# Nanobody variants against an Aeromonadales DUF3630 protein

The target is a DUF3630 domain-containing protein from Aeromonadales.

Target sequence: MTMTPLKSQPPLTLDRFPDWANELAQALELTVLEREQGADYHQWLVDFEGSRLLLCFQHYADCAWLQPMSGQDEDVAAWLTAQWNRR

Starting nanobody, numbered sequentially rather than by an antibody scheme: EVQLVESGGGVVQPGGSLRLSCAASGFTVSRYGMAWYRQAAGIERELIASIIRKGKGLYVDSVKGRFTISRDNSENTMYLQMNSLRAEDTGLYYCARVDSETYAFAYWGQGTLVTVSS

All structures and binding effects here are model predictions, so experiments might show something different.

## I52L and K54H

Does the I52L, K54H variant weaken or strengthen association with the target? Neither, in the prediction. In the binder's CDR2 loop, leucine keeps isoleucine's packing against target D75 and adds V76. Histidine gives up lysine's salt bridge to target D73 and only grazes Q72, while binder R53 loses its backbone hydrogen bond to target D75. The gain and losses may cancel. The starting design remains the incumbent, the best so far.

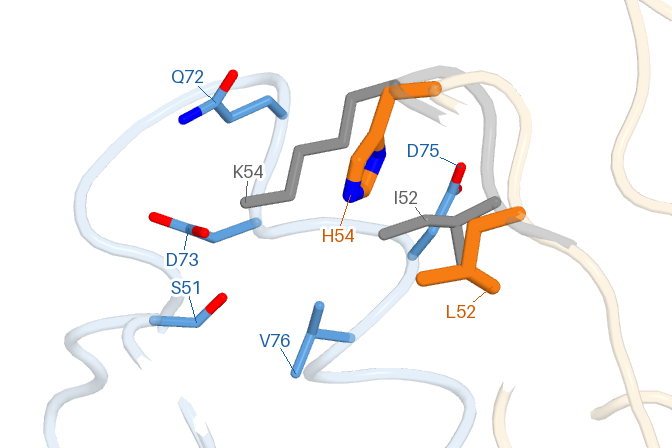
I52L and K54H beside target S51, Q72, D73, D75 and V76, with old side chains gray, new ones orange and target residues blue. Dashes in these pictures mark polar contacts in a single prediction; the discussion ignores those that don't recur across predictions.

## I52T

Does I52T improve binding, or is it a liability? It improves predicted binding. Threonine is branched like isoleucine but smaller and polar, and it still rests against target D75. Nearby, binder K54 trades its salt bridge with target D73 for packing against Q72. These contacts don't clearly explain the gain. T52 carries forward.

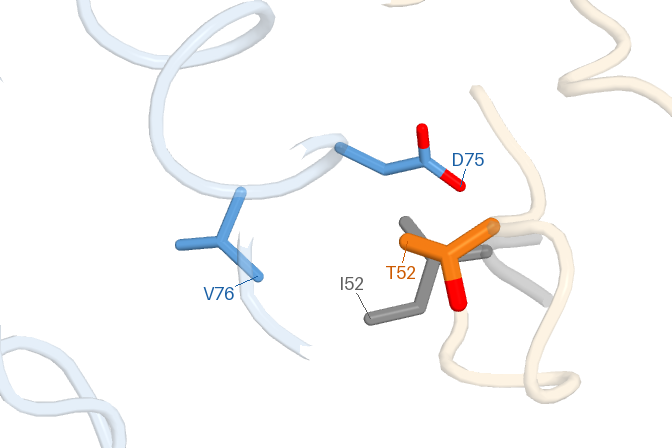
I52T beside target D75 and V76.

## R31S

Would the R31S variant bind better or worse than the incumbent? About the same, according to the model. Neither arginine nor serine makes lasting contact with the target from this CDR1 position, which probably explains why the charge is dispensable. R31 stays.

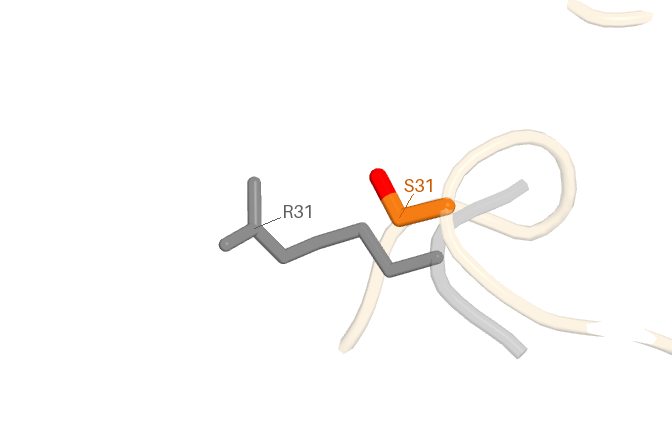
R31S, with no target residue near enough to draw.

## T52A, S100P and A106D

Tighter or looser binding after T52A, S100P and A106D? Far looser, as predicted, with no reliable placement on the target. In the incumbent, T52 lies against target D75, CDR3 residue S100 brushes target E74, D75 and A78, and binder A106 has no steady contact. Proline could constrain CDR3, and aspartate adds negative charge to a binder facing an acidic patch, but the causes can't be separated. None is kept.

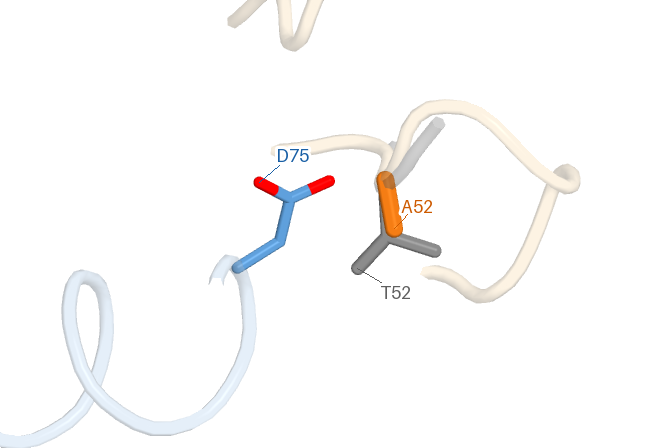
T52A beside target D75, with the variant laid onto the earlier design's pose.

## S100G and Y103F

Is the S100G, Y103F variant a stronger binder than the incumbent? Yes, it is predicted to be stronger. Glycine drops serine's faint contacts with target E74, D75 and A78. Phenylalanine sits against target A78 and W79 just as tyrosine does. Glycine may let CDR3 bend more comfortably, or this nonpolar surface may suit a ring without a hydroxyl. Both mutations carry forward, their contributions unresolved.

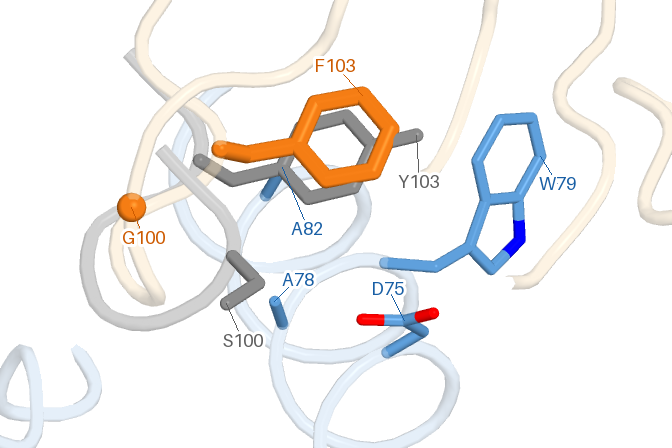
Y103F and S100G beside target D75, A78, W79 and A82.

## T52I, G57A and F103Y

Does the T52I, G57A, F103Y variant weaken or strengthen association? It strengthens it in the model, and the binder shifts its pose. Where F103 meets target A78 and W79, Y103 now nestles against target M3, Q67, P68, E74 and A77 and hydrogen-bonds to Q67. I52 reaches target V76 as well as D75, while A57 loses glycine's slight touch on target E49.

Elsewhere, binder G33 gains a backbone hydrogen bond to target D75, and binder E46 gains a salt bridge to target R86. Binder R53 gives up its salt bridges to target E74 and D75 and replaces binder K54 against target Q72. The gain plausibly comes from the whole rearrangement, and this variant becomes the incumbent.

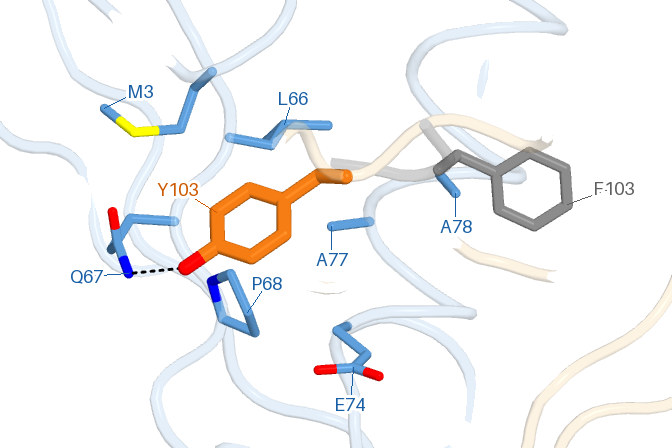
F103Y beside target M3, L66, Q67, P68, E74, A77 and A78, with the old binder laid onto the new pose.

## R53H, K54W and Y103E

Do R53H, K54W and Y103E improve binding, or are they a liability? They are a large predicted liability, leaving no trustworthy pose. The mutations replace the arginine against target Q72, the lysine paired with target D73 and the tyrosine bonded to target Q67. Removing positive charge while putting glutamate near target E74 probably suits this acidic surface poorly. The incumbent stands.

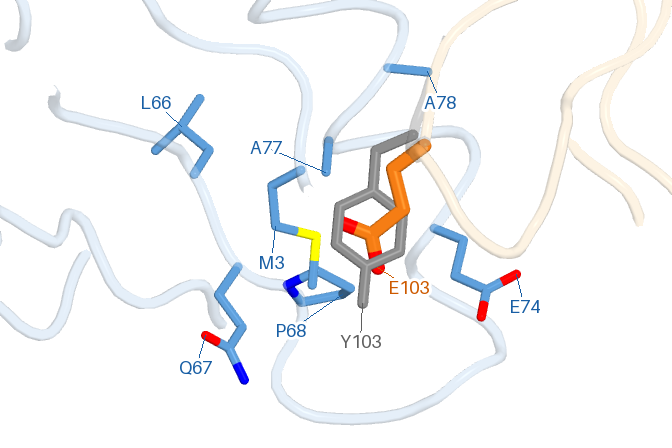
Y103E beside target M3, L66, Q67, P68, E74, A77 and A78.

## Y32V, Y103F and A104L

Would the Y32V, Y103F, A104L variant bind better or worse than the incumbent? Far worse, the model predicts. F103 holds on to target M3, P68 and E74 but loses Q67 and A77. V32 skims target D75 as tyrosine does, L104 presses more firmly on target T4, and binder R53 regains a salt bridge to target E74. The missing hydroxyl at 103 is a plausible culprit: phenylalanine is acceptable in the earlier pose, but cannot supply this pose's hydrogen bond to target Q67. The variant is dropped.

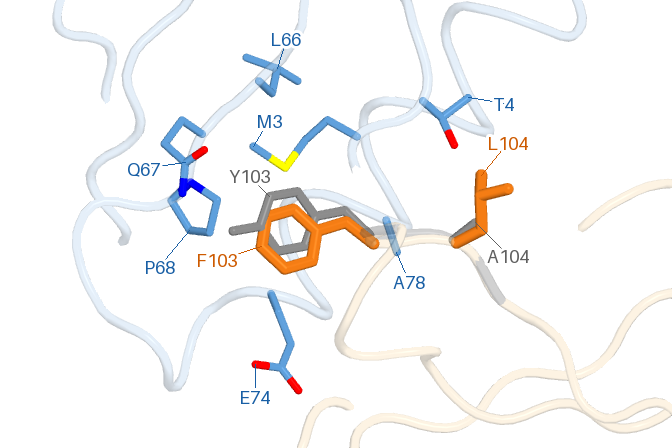
Y103F and A104L beside target M3, T4, L66, Q67, P68, E74 and A78.

## V98N

Tighter or looser binding after V98N? Much looser in the prediction, which finds no convincing pose. In CDR3, V98 packs against target E74 and D75 at the start of a helix. Asparagine is similar in size but polar and differently shaped, suggesting that a snug nonpolar fit matters even beside charged residues. V98 stays.

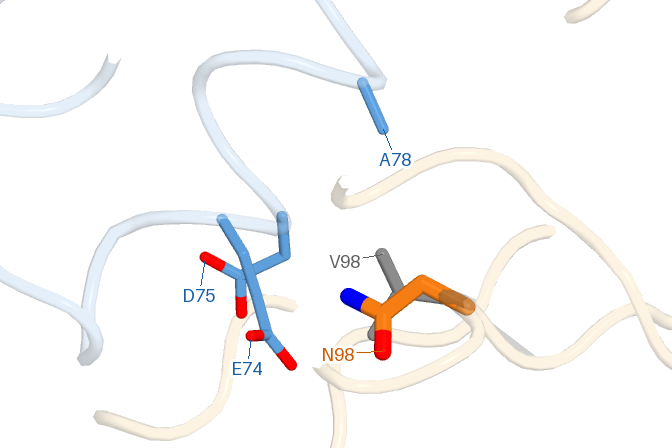
V98N beside target E74, D75 and A78, with the variant laid onto the earlier design's pose.

## I52T on the current incumbent

Is the I52T variant a stronger binder than the current incumbent? No, it is predicted to be far weaker. Threonine keeps target D75 but loses V76, and the pose moves. The hydrogen bond from binder G33 to target D75 disappears, as do R53's packing against target Q72 and K54's salt bridge to target D73. R53 regains salt bridges to target E74 and D75, and binder K56 meets target V76, apparently without compensating.

The same mutation helps the starting design, where I52 has no packing against target V76 to lose. Its value seems to depend on the pose. I52 stays.

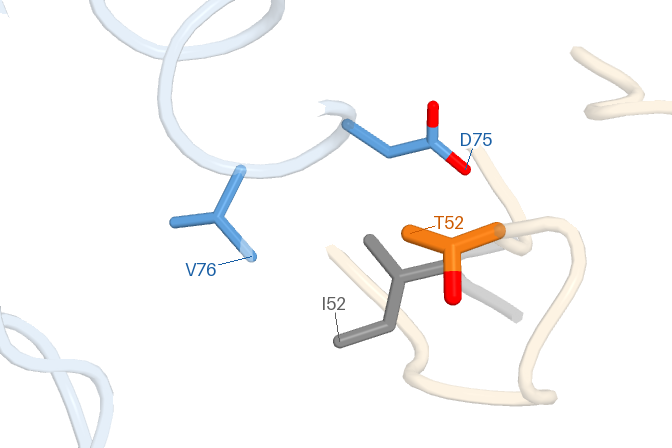
I52T with target residues D75 and V76.

## R53H, E101S and A104Y

Does the R53H, E101S, A104Y variant weaken or strengthen association? It greatly weakens the modelled association. H53 keeps arginine's contacts and adds packing against target D73 and D75, with hydrogen bonds to D75 and the Q72 backbone. Positions 101 and 104, previously only in light contact, engage too: S101 makes a backbone hydrogen bond to target T2, and Y104 lies against target T4, T81 and A82. However, binder K54 loses target D73, and binder Y103 loses target A77. The contacts don't readily explain so large a drop, and nothing is kept.

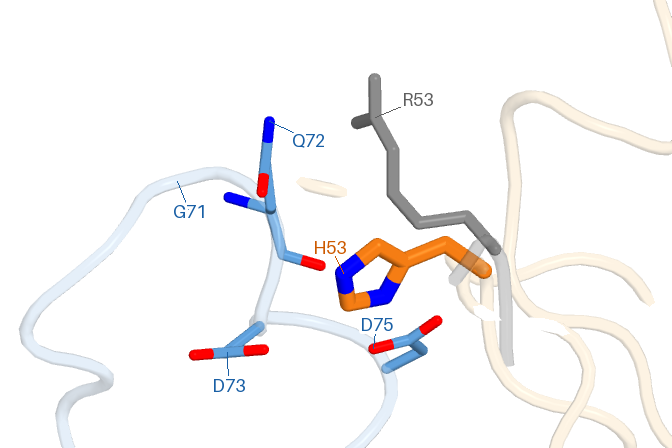
R53H beside target G71, Q72, D73 and D75.

## R53I, K56R and A104T

Do R53I, K56R and A104T improve binding, or are they a liability? A liability, by prediction. I53 preserves the packing against target Q72 and the backbone hydrogen bond to D75. R56 keeps the salt bridge to target E49, adding packing and a hydrogen bond to its backbone. T104, like alanine, only brushes target T4 and A78. Binder G33's hydrogen bond to target D75 is lost, which may outweigh the additions. The incumbent remains.

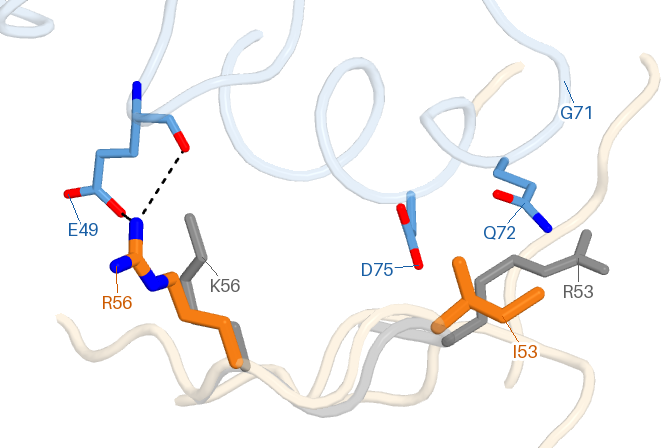
R53I and K56R beside target E49, G71, Q72 and D75.

## F105L

Would the F105L variant bind better or worse than the incumbent? It is expected to bind far worse. In CDR3, F105 rests on target A78, whereas the smaller leucine finds no steady partner. The binder shifts, separating G33 from target D75, I52 from target V76 and R53 from target Q72. R53 gains a salt bridge to target D75 and K56 meets target V76, but binder D61 approaches the like-charged target E29. The ring seems to help hold the pose, and F105 stays.

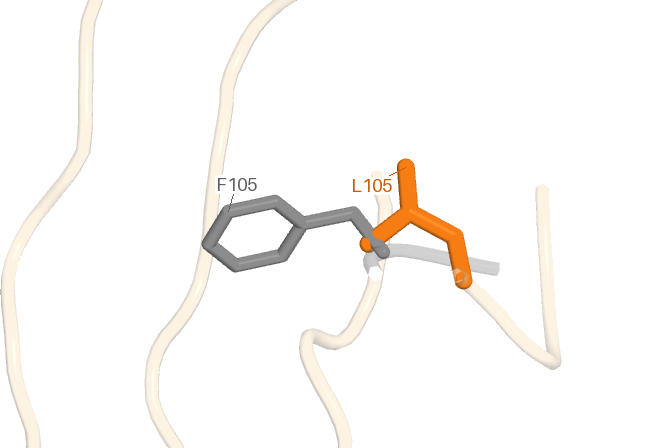
F105L, with the old binder laid onto the new pose and no target residue near enough to draw.

## S50A and F105M

Tighter or looser binding after S50A and F105M? Much looser, as computed. The local contacts survive, with A50 in CDR2 against target W79 and M105 against target A78. Binder R53, V98 and T102 even add contacts with target E74, A78 and T2, respectively. Yet the hydrogen bonds from G33 to target D75 and from Y103 to target Q67 vanish. Flexible methionine may brace the interface less well than a ring, though S50A could also contribute. Neither is kept.

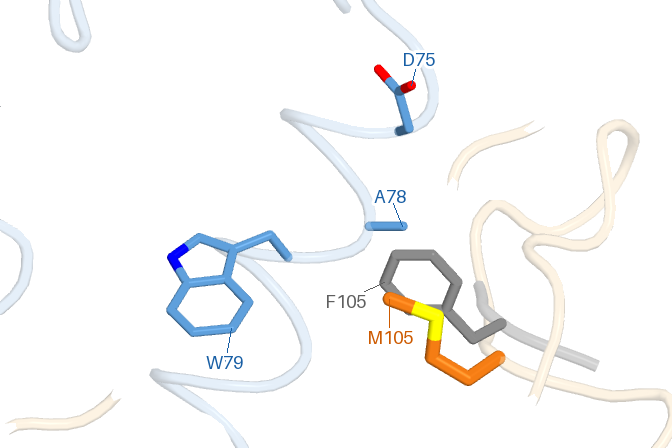
F105M beside target D75, A78 and W79.

## R53N and K54Y

Is the R53N, K54Y variant a stronger binder than the incumbent? No, its predicted binding is far weaker, and its placement is uncertain. The incumbent's R53 contacts target Q72 and D75, while its K54 pairs with target D73. Neutralizing both probably reduces CDR2's attraction to this acidic stretch. Both basic residues stay.

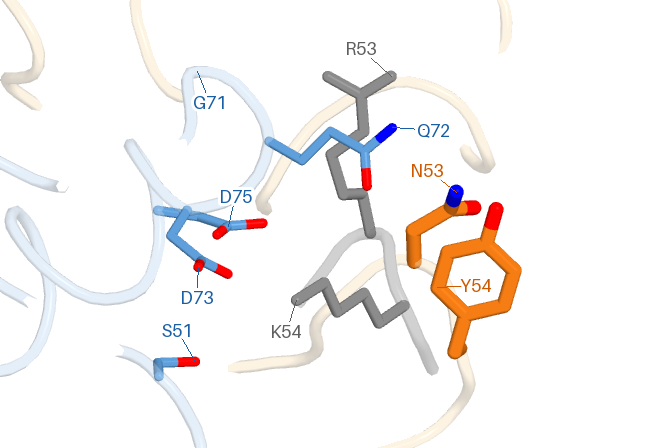
R53N and K54Y beside target S51, G71, Q72, D73 and D75, with the variant laid onto the earlier design's pose.

## Y59R

Does Y59R weaken or strengthen association? It sharply weakens it in the model, with no dependable pose. Binder Y59 only grazes target W79, so direct contact doesn't explain the result. The tyrosine may instead support the shape of CDR2, and it is retained.

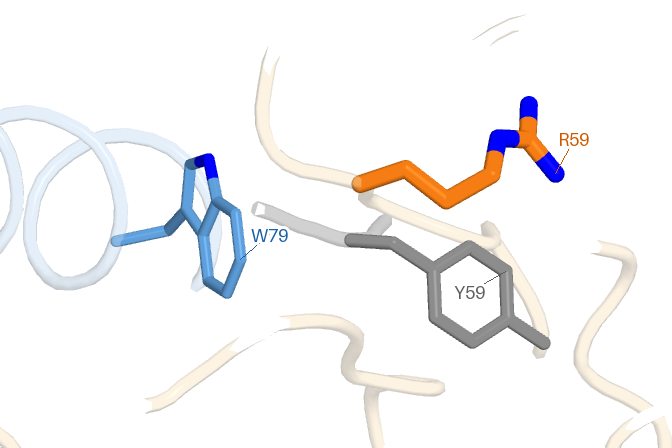
Y59R beside target W79.

## K56R and V98L

Do K56R and V98L improve binding, or are they a liability? They are a severe predicted liability, and no clear pose emerges. Arginine can preserve lysine's salt bridge to target E49, as seen earlier, though that variant also falls short. Leucine may be too bulky for valine's place against target E74 and D75. Either mutation could be responsible, and both are dropped.

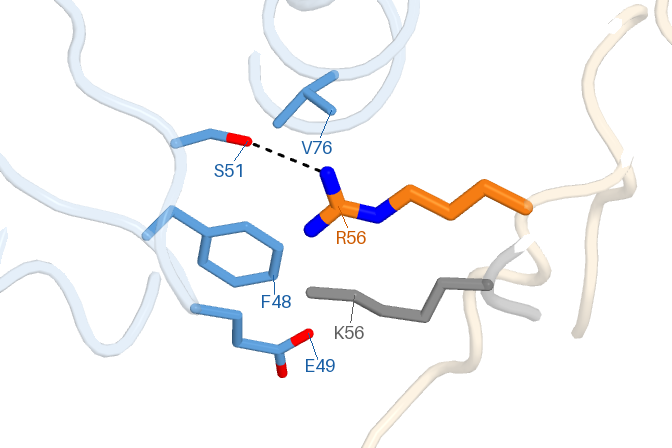
K56R beside target F48, E49, S51 and V76.

## R53P, Y59L and V98N

Would the R53P, Y59L, V98N variant bind better or worse than the incumbent? Far worse, according to the model, which cannot place it reliably. Proline lacks the backbone NH that R53 probably offers target D75, and leucine removes the ring that skims target W79. V98N, which replaces the valine against target E74 and D75, is already very damaging alone, so the cost of the others is unknown. Nothing carries forward.

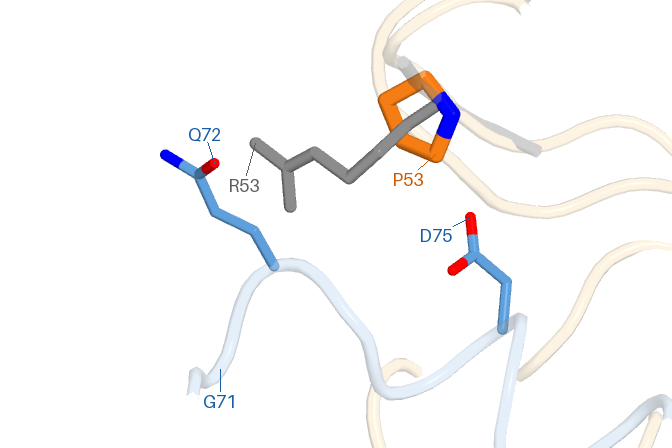
R53P beside target G71, Q72 and D75, with the variant laid onto the earlier design's pose.

## The best design

The overall best is the T52I, G57A, F103Y variant: EVQLVESGGGVVQPGGSLRLSCAASGFTVSRYGMAWYRQAAGIERELIASIIRKGKALYVDSVKGRFTISRDNSENTMYLQMNSLRAEDTGLYYCARVDGETYAFAYWGQGTLVTVSS

Because positions 52 and 103 return to their original residues, it differs from the start only by G57A and S100G. Neither residue steadily contacts the target, so they may act through loop shape. Predicted binding is far better than at the start, with moderate confidence in the interface.

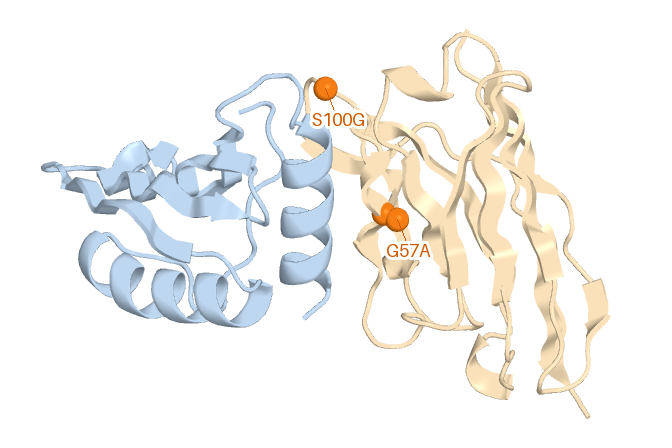
The whole final complex, with the target pale blue, the binder pale orange and side chains that differ from the start as orange spheres.

## What this target wants from a binder

The predictions favor a binder that packs along the target helix beginning at E74. That means isoleucine at 52 against target D75 and V76, compact valine at 98 against target E74 and D75, and phenylalanine at 105 on target A78. Binder L47, S50 and L58 cover target W79. Tyrosine at 103 offers both a ring for packing and a hydrogen bond to target Q67.

Around this core, they favor complementary charges: binder K54, K56 and E46 pair with target D73, E49 and R86, respectively. Backbone hydrogen bonds tie binder G33 and R53 to target D75, and binder T102 to target T4. Alanine at 57, tyrosine at 59 and glycine at 100 appear to help indirectly.

In this pose, the predictions disfavor polar replacements at 52 or 98, loss of the rings at 59 or 105, and combinations that strip positive charge from 53 and 54 or replace Y103. They favor preserving the whole arrangement over adding contacts that disturb it.